A phenylalanine, set among leucines on a helix, marks the binding site on the target, an Hpt domain-containing protein from Oscillibacter sp. However plausible they seem, the structures and binding effects described here are computed, not measured.

Target sequence: MTLDQFYRAVGGTAAEAAPRLGGADHALRFLRLFPLDDSFPQLSEALGRGDVQTAFRAAHTLKGVAANLGLERLRALASDMTECLRRGDLSGAQARLAETETAYRRVLAALEELK

Starting minibinder: GAEEALERILAYLEELLAEALENDEGLDEESYSDRKNALKRLARLAYQRIRASGVSEEEARALMEELFPIPEGRVEDIYEEVREAAQ

Structure prediction before any mutation:
Amino acid sequence: MTLDQFYRAVGGTAAEAAPRLGGADHALRFLRLFPLDDSFPQLSEALGRGDVQTAFRAAHTLKGVAANLGLERLRALASDMTECLRRGDLSGAQARLAETETAYRRVLAALEELK
Amino acid sequence: GAEEALERILAYLEELLAEALENDEGLDEESYSDRKNALKRLARLAYQRIRASGVSEEEARALMEELFPIPEGRVEDIYEEVREAAQ
């Protein structure tokens, strides 16, 4: 799987990531680190226990990581959850969790094929 | 050691993002700060994972350098100049 094929599969663009990370090689190296980021598991767990403040920090972190990596679909979903949580809307964030998890797992699956 | 390798990687990331800020007309200071912190988080997570694996200090340094190769003429050149100047 090429880098262009990866971004098509996950709903993102290398054009946003590669120039800001110093080129395609560096973007690929940062992408390979994405599975180390535990923001999504933290977000899911915090929502499960109703911890809005922890969920907000996790969603905000996920948004920032996705933005750097050009993962536009995941970034947009995380951004929507961040705004729900910023205003204390736990139910709104919970309603968005399944779609965000699908996008997150799609990134992880696509990264396995980049190896 | 491995901690010194991490600090070199963090310095390199700051150089890259500073260059991106100069050249990226759509990036403001707040978004730049958020992006900087997210990239540094990834580098620190990699470091923590390597330290937790139980490898030696020398092996940890080598793994960090393999994960984040720094192009010649960047932080690496500065490090080499300092090392050569030391007795």

The starting binder lays helix 2 across the site, with its L39 against that phenylalanine, target F30, and its L42 against target L33 and V65. Each candidate adds swaps to the parent, the best design so far. Swaps always name binder residues.

## Candidate 1

Could D24E/A38F/R41H/L45I cost the binder some grip? Yes, the predicted grip loosens, and the parent stays.

In the parent, A38 rests on target G64 and V65, R41 pairs with target D37 and D38, and D24 pairs with target R20. The candidate cannot be placed reliably, but a mostly neutral histidine would plausibly forfeit arginine's salt bridges.

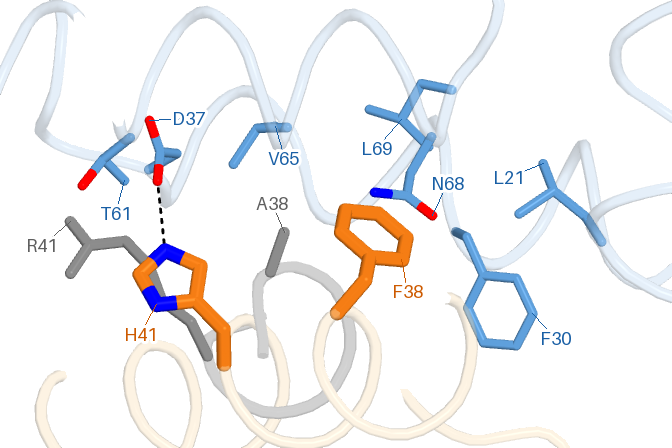
A38F/R41H near target F30, D37, T61 and V65, with old side chains gray, new ones orange and target residues blue. Each close-up shows one of several predicted models, with close polar atoms joined by dashes; some don't hold up in repeat predictions, and the text doesn't count them.

## Candidate 2

True or false: K36L/R49K/D77M/Y79H would outperform the parent. True, it is predicted to bind better and becomes the parent.

K49 lies against target L36 as the arginine did, and the other swapped positions make no lasting contact. Target R20 trades a salt bridge with binder D24 for a backbone hydrogen bond with binder E25. These contacts do not clearly explain the gain.

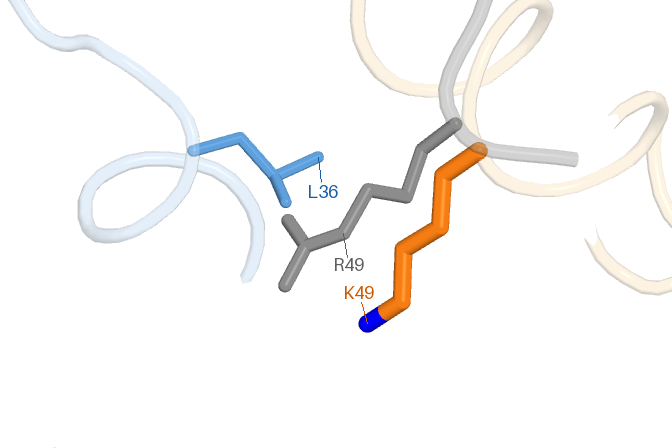
R49K beside target L36.

## Candidate 3

Would D34Y/A38G/R61E/P71K strengthen the grip? Yes, modelled binding strengthens, and these swaps carry forward.

Y34 gives up aspartate's hydrogen bond to target H60 but spreads over H60, K63, G64 and A67. G38 only grazes the surface alanine rested on, while E61 and K71 make no steady contact. The binder shifts, losing helix 1 contacts as its E30 reaches target H60 and R86. Removing alanine's methyl group may let helix 2 settle differently, though no swap is isolated.

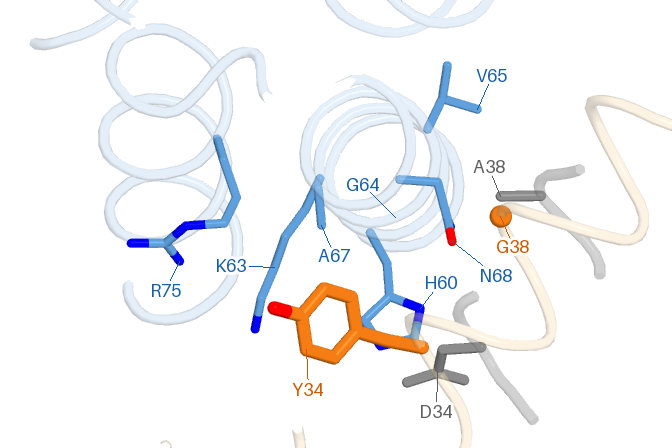
D34Y/A38G near target H60, K63, G64, V65 and A67.

## Candidate 4

Is the interaction likely to be reinforced by Y34F/N37S/L42K/A46S? No, it is predicted to be badly undermined.

No dependable pose emerges. The parent's L42 nestles among target F30, L33 and L69, and its A46 touches L33. Burying a charged lysine in that oily patch is a likely cost, perhaps compounded by the polar serine.

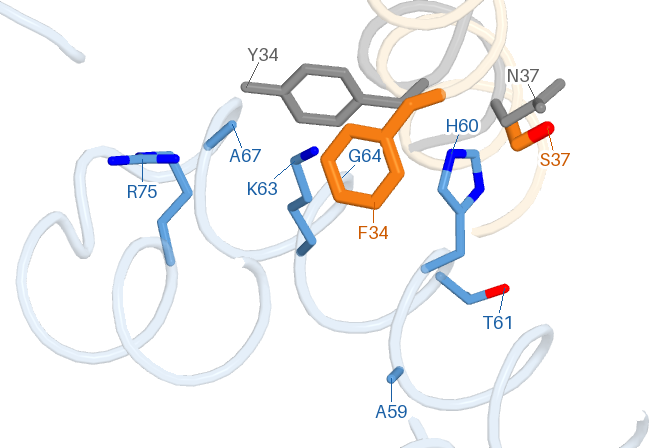
Y34F/N37S laid onto the parent's pose, near target H60, T61, K63 and G64.

## Candidate 5

Does binding get worse or better with Y34D/R51Q/M77A/H79Y? Better, by prediction, so this becomes the parent.

D34 replaces the ring's broad contact with a hydrogen bond to target H60 and a salt bridge to K63, while binder E30 loses its bond to H60. A77 drops the contacts methionine had by now made with target P19 and R20; Q51 and Y79 make none. Aspartate may suit the shifted pose because it now reaches a positive partner, which it lacked before candidate 3.

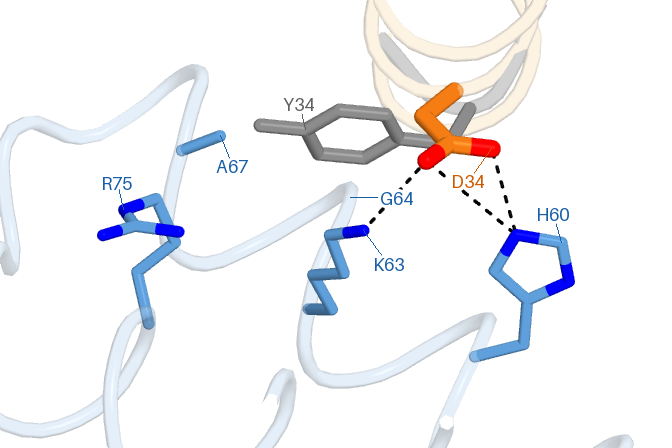
Y34D near target H60, K63, G64 and A67.

## Candidate 6

Could E30Y/G38H/K49E/L67F loosen the binder's hold? Yes, the computed hold loosens sharply, and the parent remains.

Without a trustworthy pose, only the old contacts offer clues. Tyrosine cannot keep E30's salt bridge to target R86, histidine adds bulk opposite target G64, and phenylalanine enlarges a side chain already against target R29 and F30.

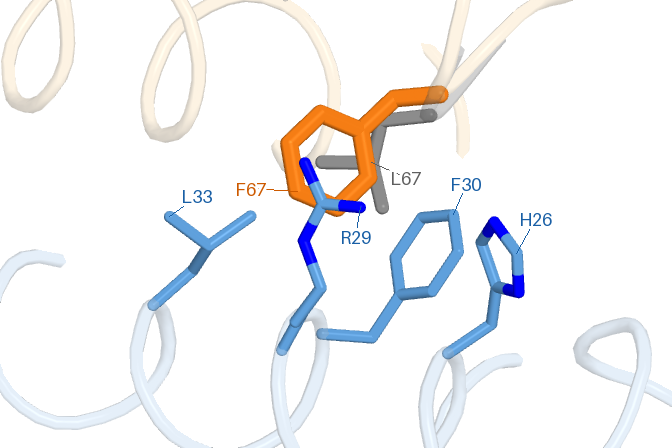
L67F laid onto the parent's pose, near target H26, R29, F30 and L33.

## Candidate 7

True or false: E3R/A18E/L36M/K71P would bind better than the parent. False, it is expected to underperform.

None of these positions holds a contact with the target before or after, so the interface leaves this loss unexplained.

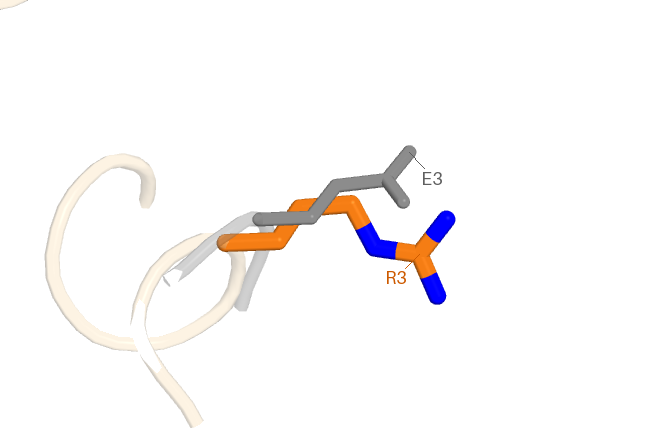
E3R, with no target residue close enough to draw.

## Candidate 8

Would E30F/G38E/L39Q/L63K tighten the grip? No, it greatly weakens the predicted grip.

The candidate's placement is uncertain. It removes the acid that pairs with target R86 and turns the leucine against target N68 polar. It also puts a charge opposite target G64 and V65, where glutamate would probably shed water without finding a partner.

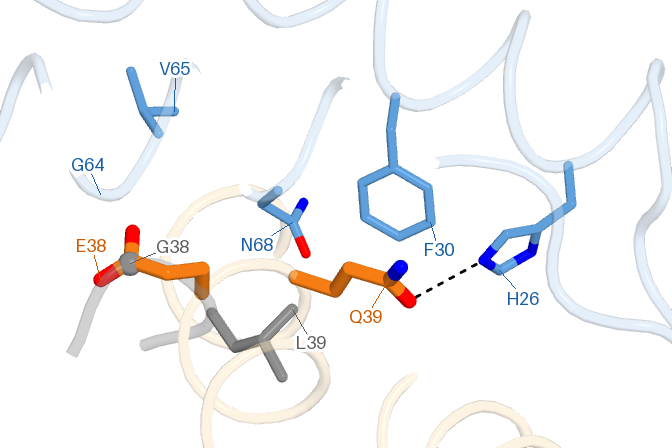
G38E/L39Q near target F30, G64, V65 and N68.

## Candidate 9

Is R35T/L42F/I78W/E81D likely to reinforce the interaction? No, the prediction is a severe loss.

In the parent, L42 and I78 both touch target F30, and E81 pairs with target R20. Larger rings might crowd F30, and the shorter aspartate might fall short of R20, but no reliable pose confirms either idea.

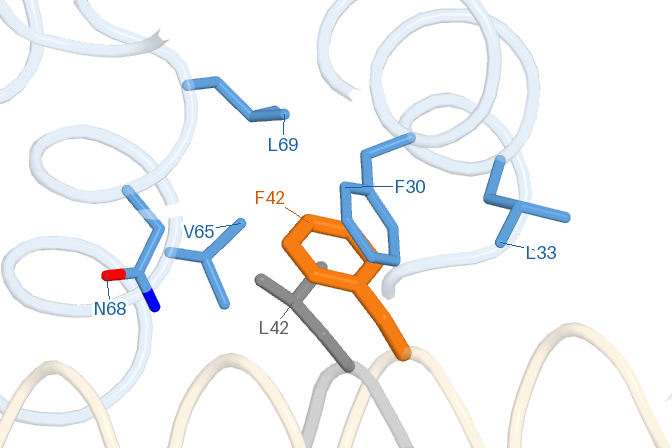
L42F among target F30, L33, V65, N68 and L69.

## Candidate 10

Can you tell whether R35T/K49Y/L63N/E66Y makes binding worse or better? Far worse, as modelled.

T35 keeps the backbone hydrogen bond to target N68 but leaves A67. Y66 gains a hydrogen bond to target D25 while surrendering the salt bridge to R29. Y49 reaches target L33 as binder L42 loses it. The new tyrosine contacts apparently cannot repay these losses.

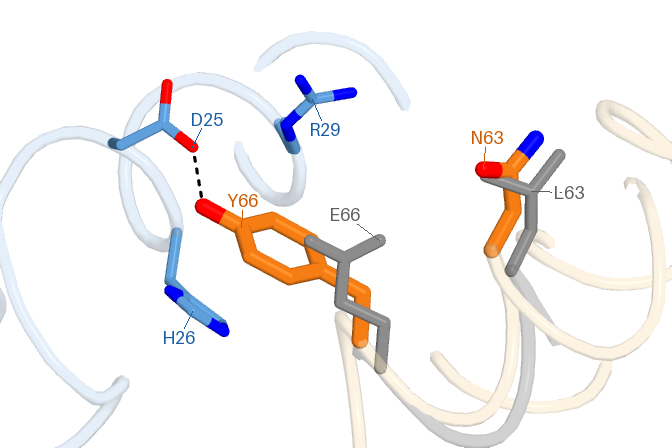
L63N/E66Y near target D25, H26 and R29.

## Candidate 11

Could G38F/L39M/L42Y/V82I cost some grip? Yes, the modelled grip loosens.

F38 reaches target L21, F30, V65, N68 and L69, and Y42 hydrogen-bonds to target D37, so large rings can be accommodated. However, binder E30 loses its salt bridge to target R86, and binder D34 its hydrogen bond to target H60. The extra packing may come at the expense of these polar anchors.

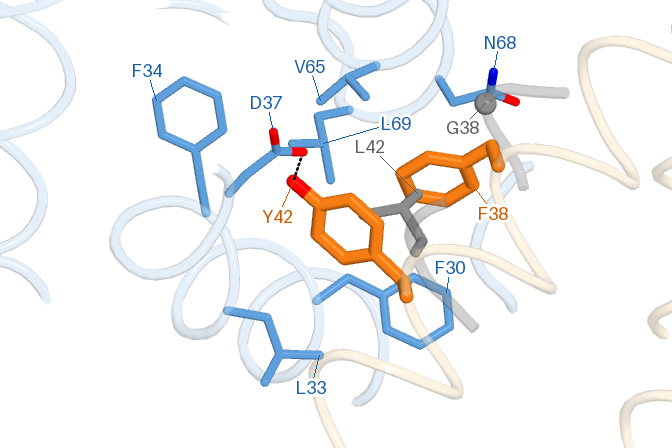
G38F/L42Y near target F30, L33, D37, V65 and L69.

## Candidate 12

True or false: E30M/L39Y/L45K/L63Q would beat the parent. False, its predicted binding falls far behind.

Y39 adds contacts with target L21 and F30, and K45 pairs with target D38. Yet M30 loses target R86, and the pose shifts, with binder R35 leaving target A67 and binder R41 leaving target V65. Local gains seem to unsettle the rest of helix 2.

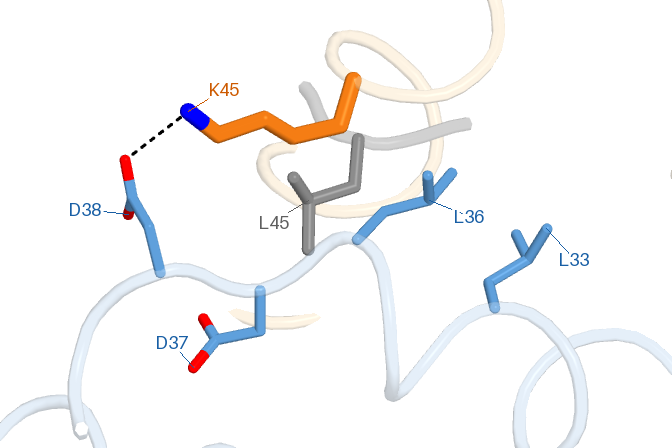
L45K near target L33, L36, D37 and D38.

## Candidate 13

Would L42Y/K49A/E66Q/E81K strengthen binding? No, computed binding weakens greatly.

The parent's E66 and E81 pair with target R29 and R20, respectively. Glutamine removes one charge and lysine reverses the other, plausibly turning attraction into repulsion. With no settled pose, the tyrosine and alanine remain suspects too.

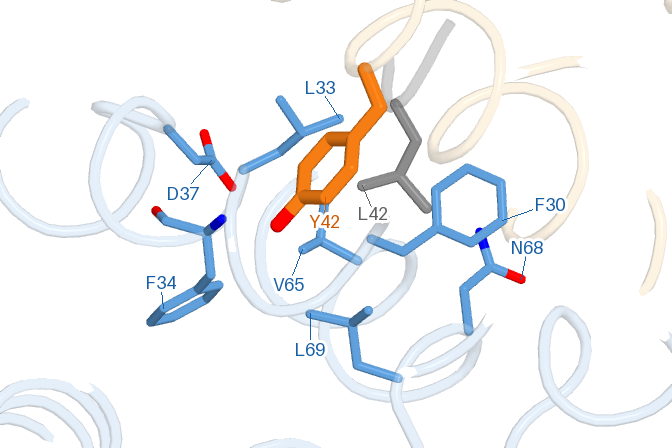
L42Y near target F30, L33, F34, D37 and L69.

## Candidate 14

Is the interaction likely to benefit from R35L/L45I/F68W/I78M? No, it is expected to suffer heavily.

L35 removes a positive charge near target R20 and keeps the other contacts, while I45 and W68 retain their partners. But M78 leaves target L21 and F30, and binder L42 loses target L33. Poorer coverage of the hydrophobic patch may outweigh any relief from repulsion.

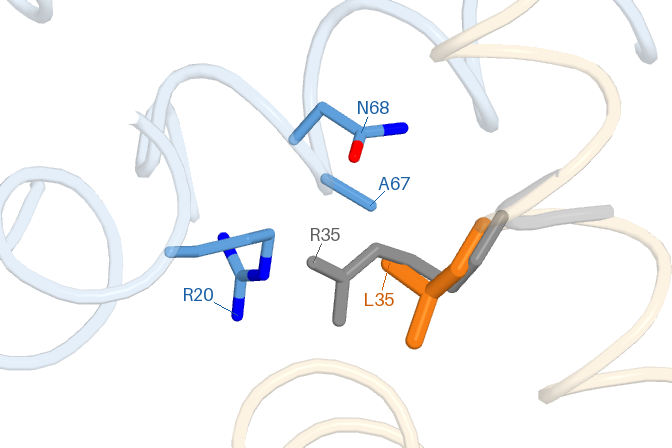
R35L near target R20, A67 and N68.

## Candidate 15

Is binding worse or better with L39I/L42Y/L45T/E81Y? Much worse, the prediction says.

No pose is convincing. Y81 cannot keep the salt bridge to target R20, and three interface leucines change together. Isoleucine and threonine branch near the backbone, which may suit helix 2 less well.

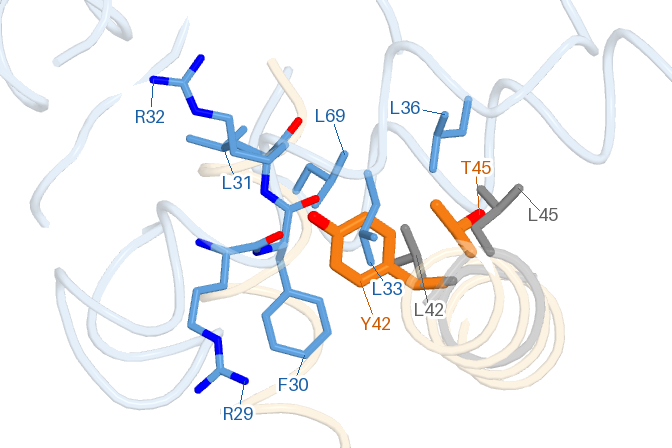
L42Y/L45T laid onto the parent's pose, near target F30, L33, L36 and L69.

## Candidate 16

Could G38A/K49R/E61R/K71P weaken the hold? Yes, the predicted hold weakens sharply.

Each swap restores a starting residue. A38 presses on target G64 and V65, R49 only brushes target L36, and R61 and P71 make no steady contact. The binder shifts and loses its salt bridges to target K63 and R86. This roughly mirrors candidate 3, suggesting, without isolating it, that glycine helps seat the helix.

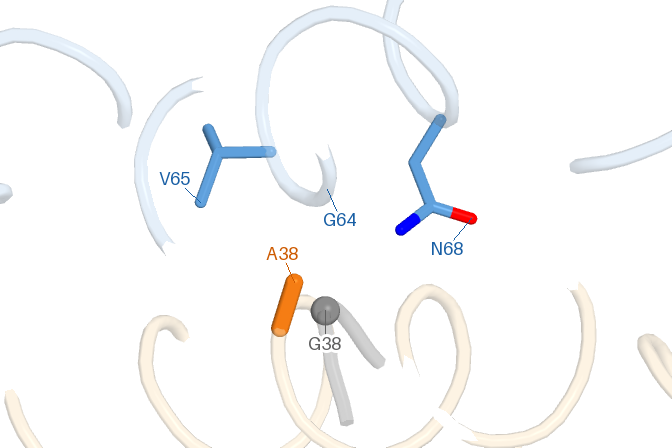
G38A opposite target G64, V65 and N68.

## What the target favors

Candidate 5 is the best design, with far better predicted binding than the start. It carries K36L/A38G/R49K/R51Q/R61E/P71K/D77A.

Final sequence: GAEEALERILAYLEELLAEALENDEGLDEESYSDRLNGLKRLARLAYQKIQASGVSEEEAEALMEELFPIKEGRVEAIYEEVREAAQ

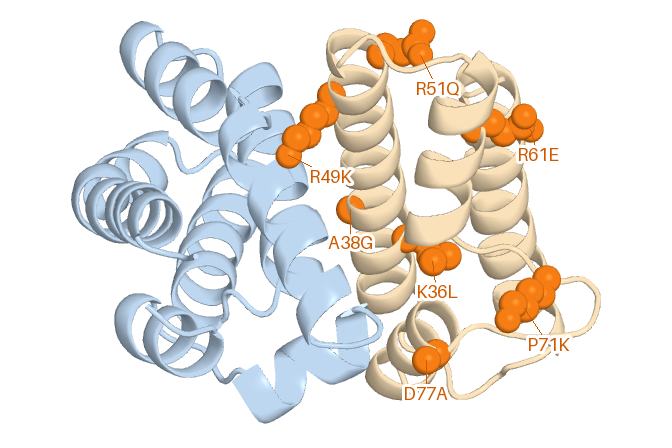
The final complex, with the target pale blue, the binder pale orange and side chains that differ from the start as orange spheres.

The predictions favor a hydrophobic center, with binder L42, L67, F68 and I78 around target F30, A46 against target L33, and leucines at binder positions 39 and 45. Opposite target G64 and V65, they favor glycine at binder position 38.

Around that center, they favor complementary charges: binder E30, D34, E66 and E81 facing target R86, K63, R29 and R20, respectively, and binder R41 facing target D37 and D38.

They disfavor designs that add a side chain at binder position 38, put a charge or ring at 42, or give up the surrounding salt bridges for extra packing. Because the swaps come in groups, each single-position preference remains an inference.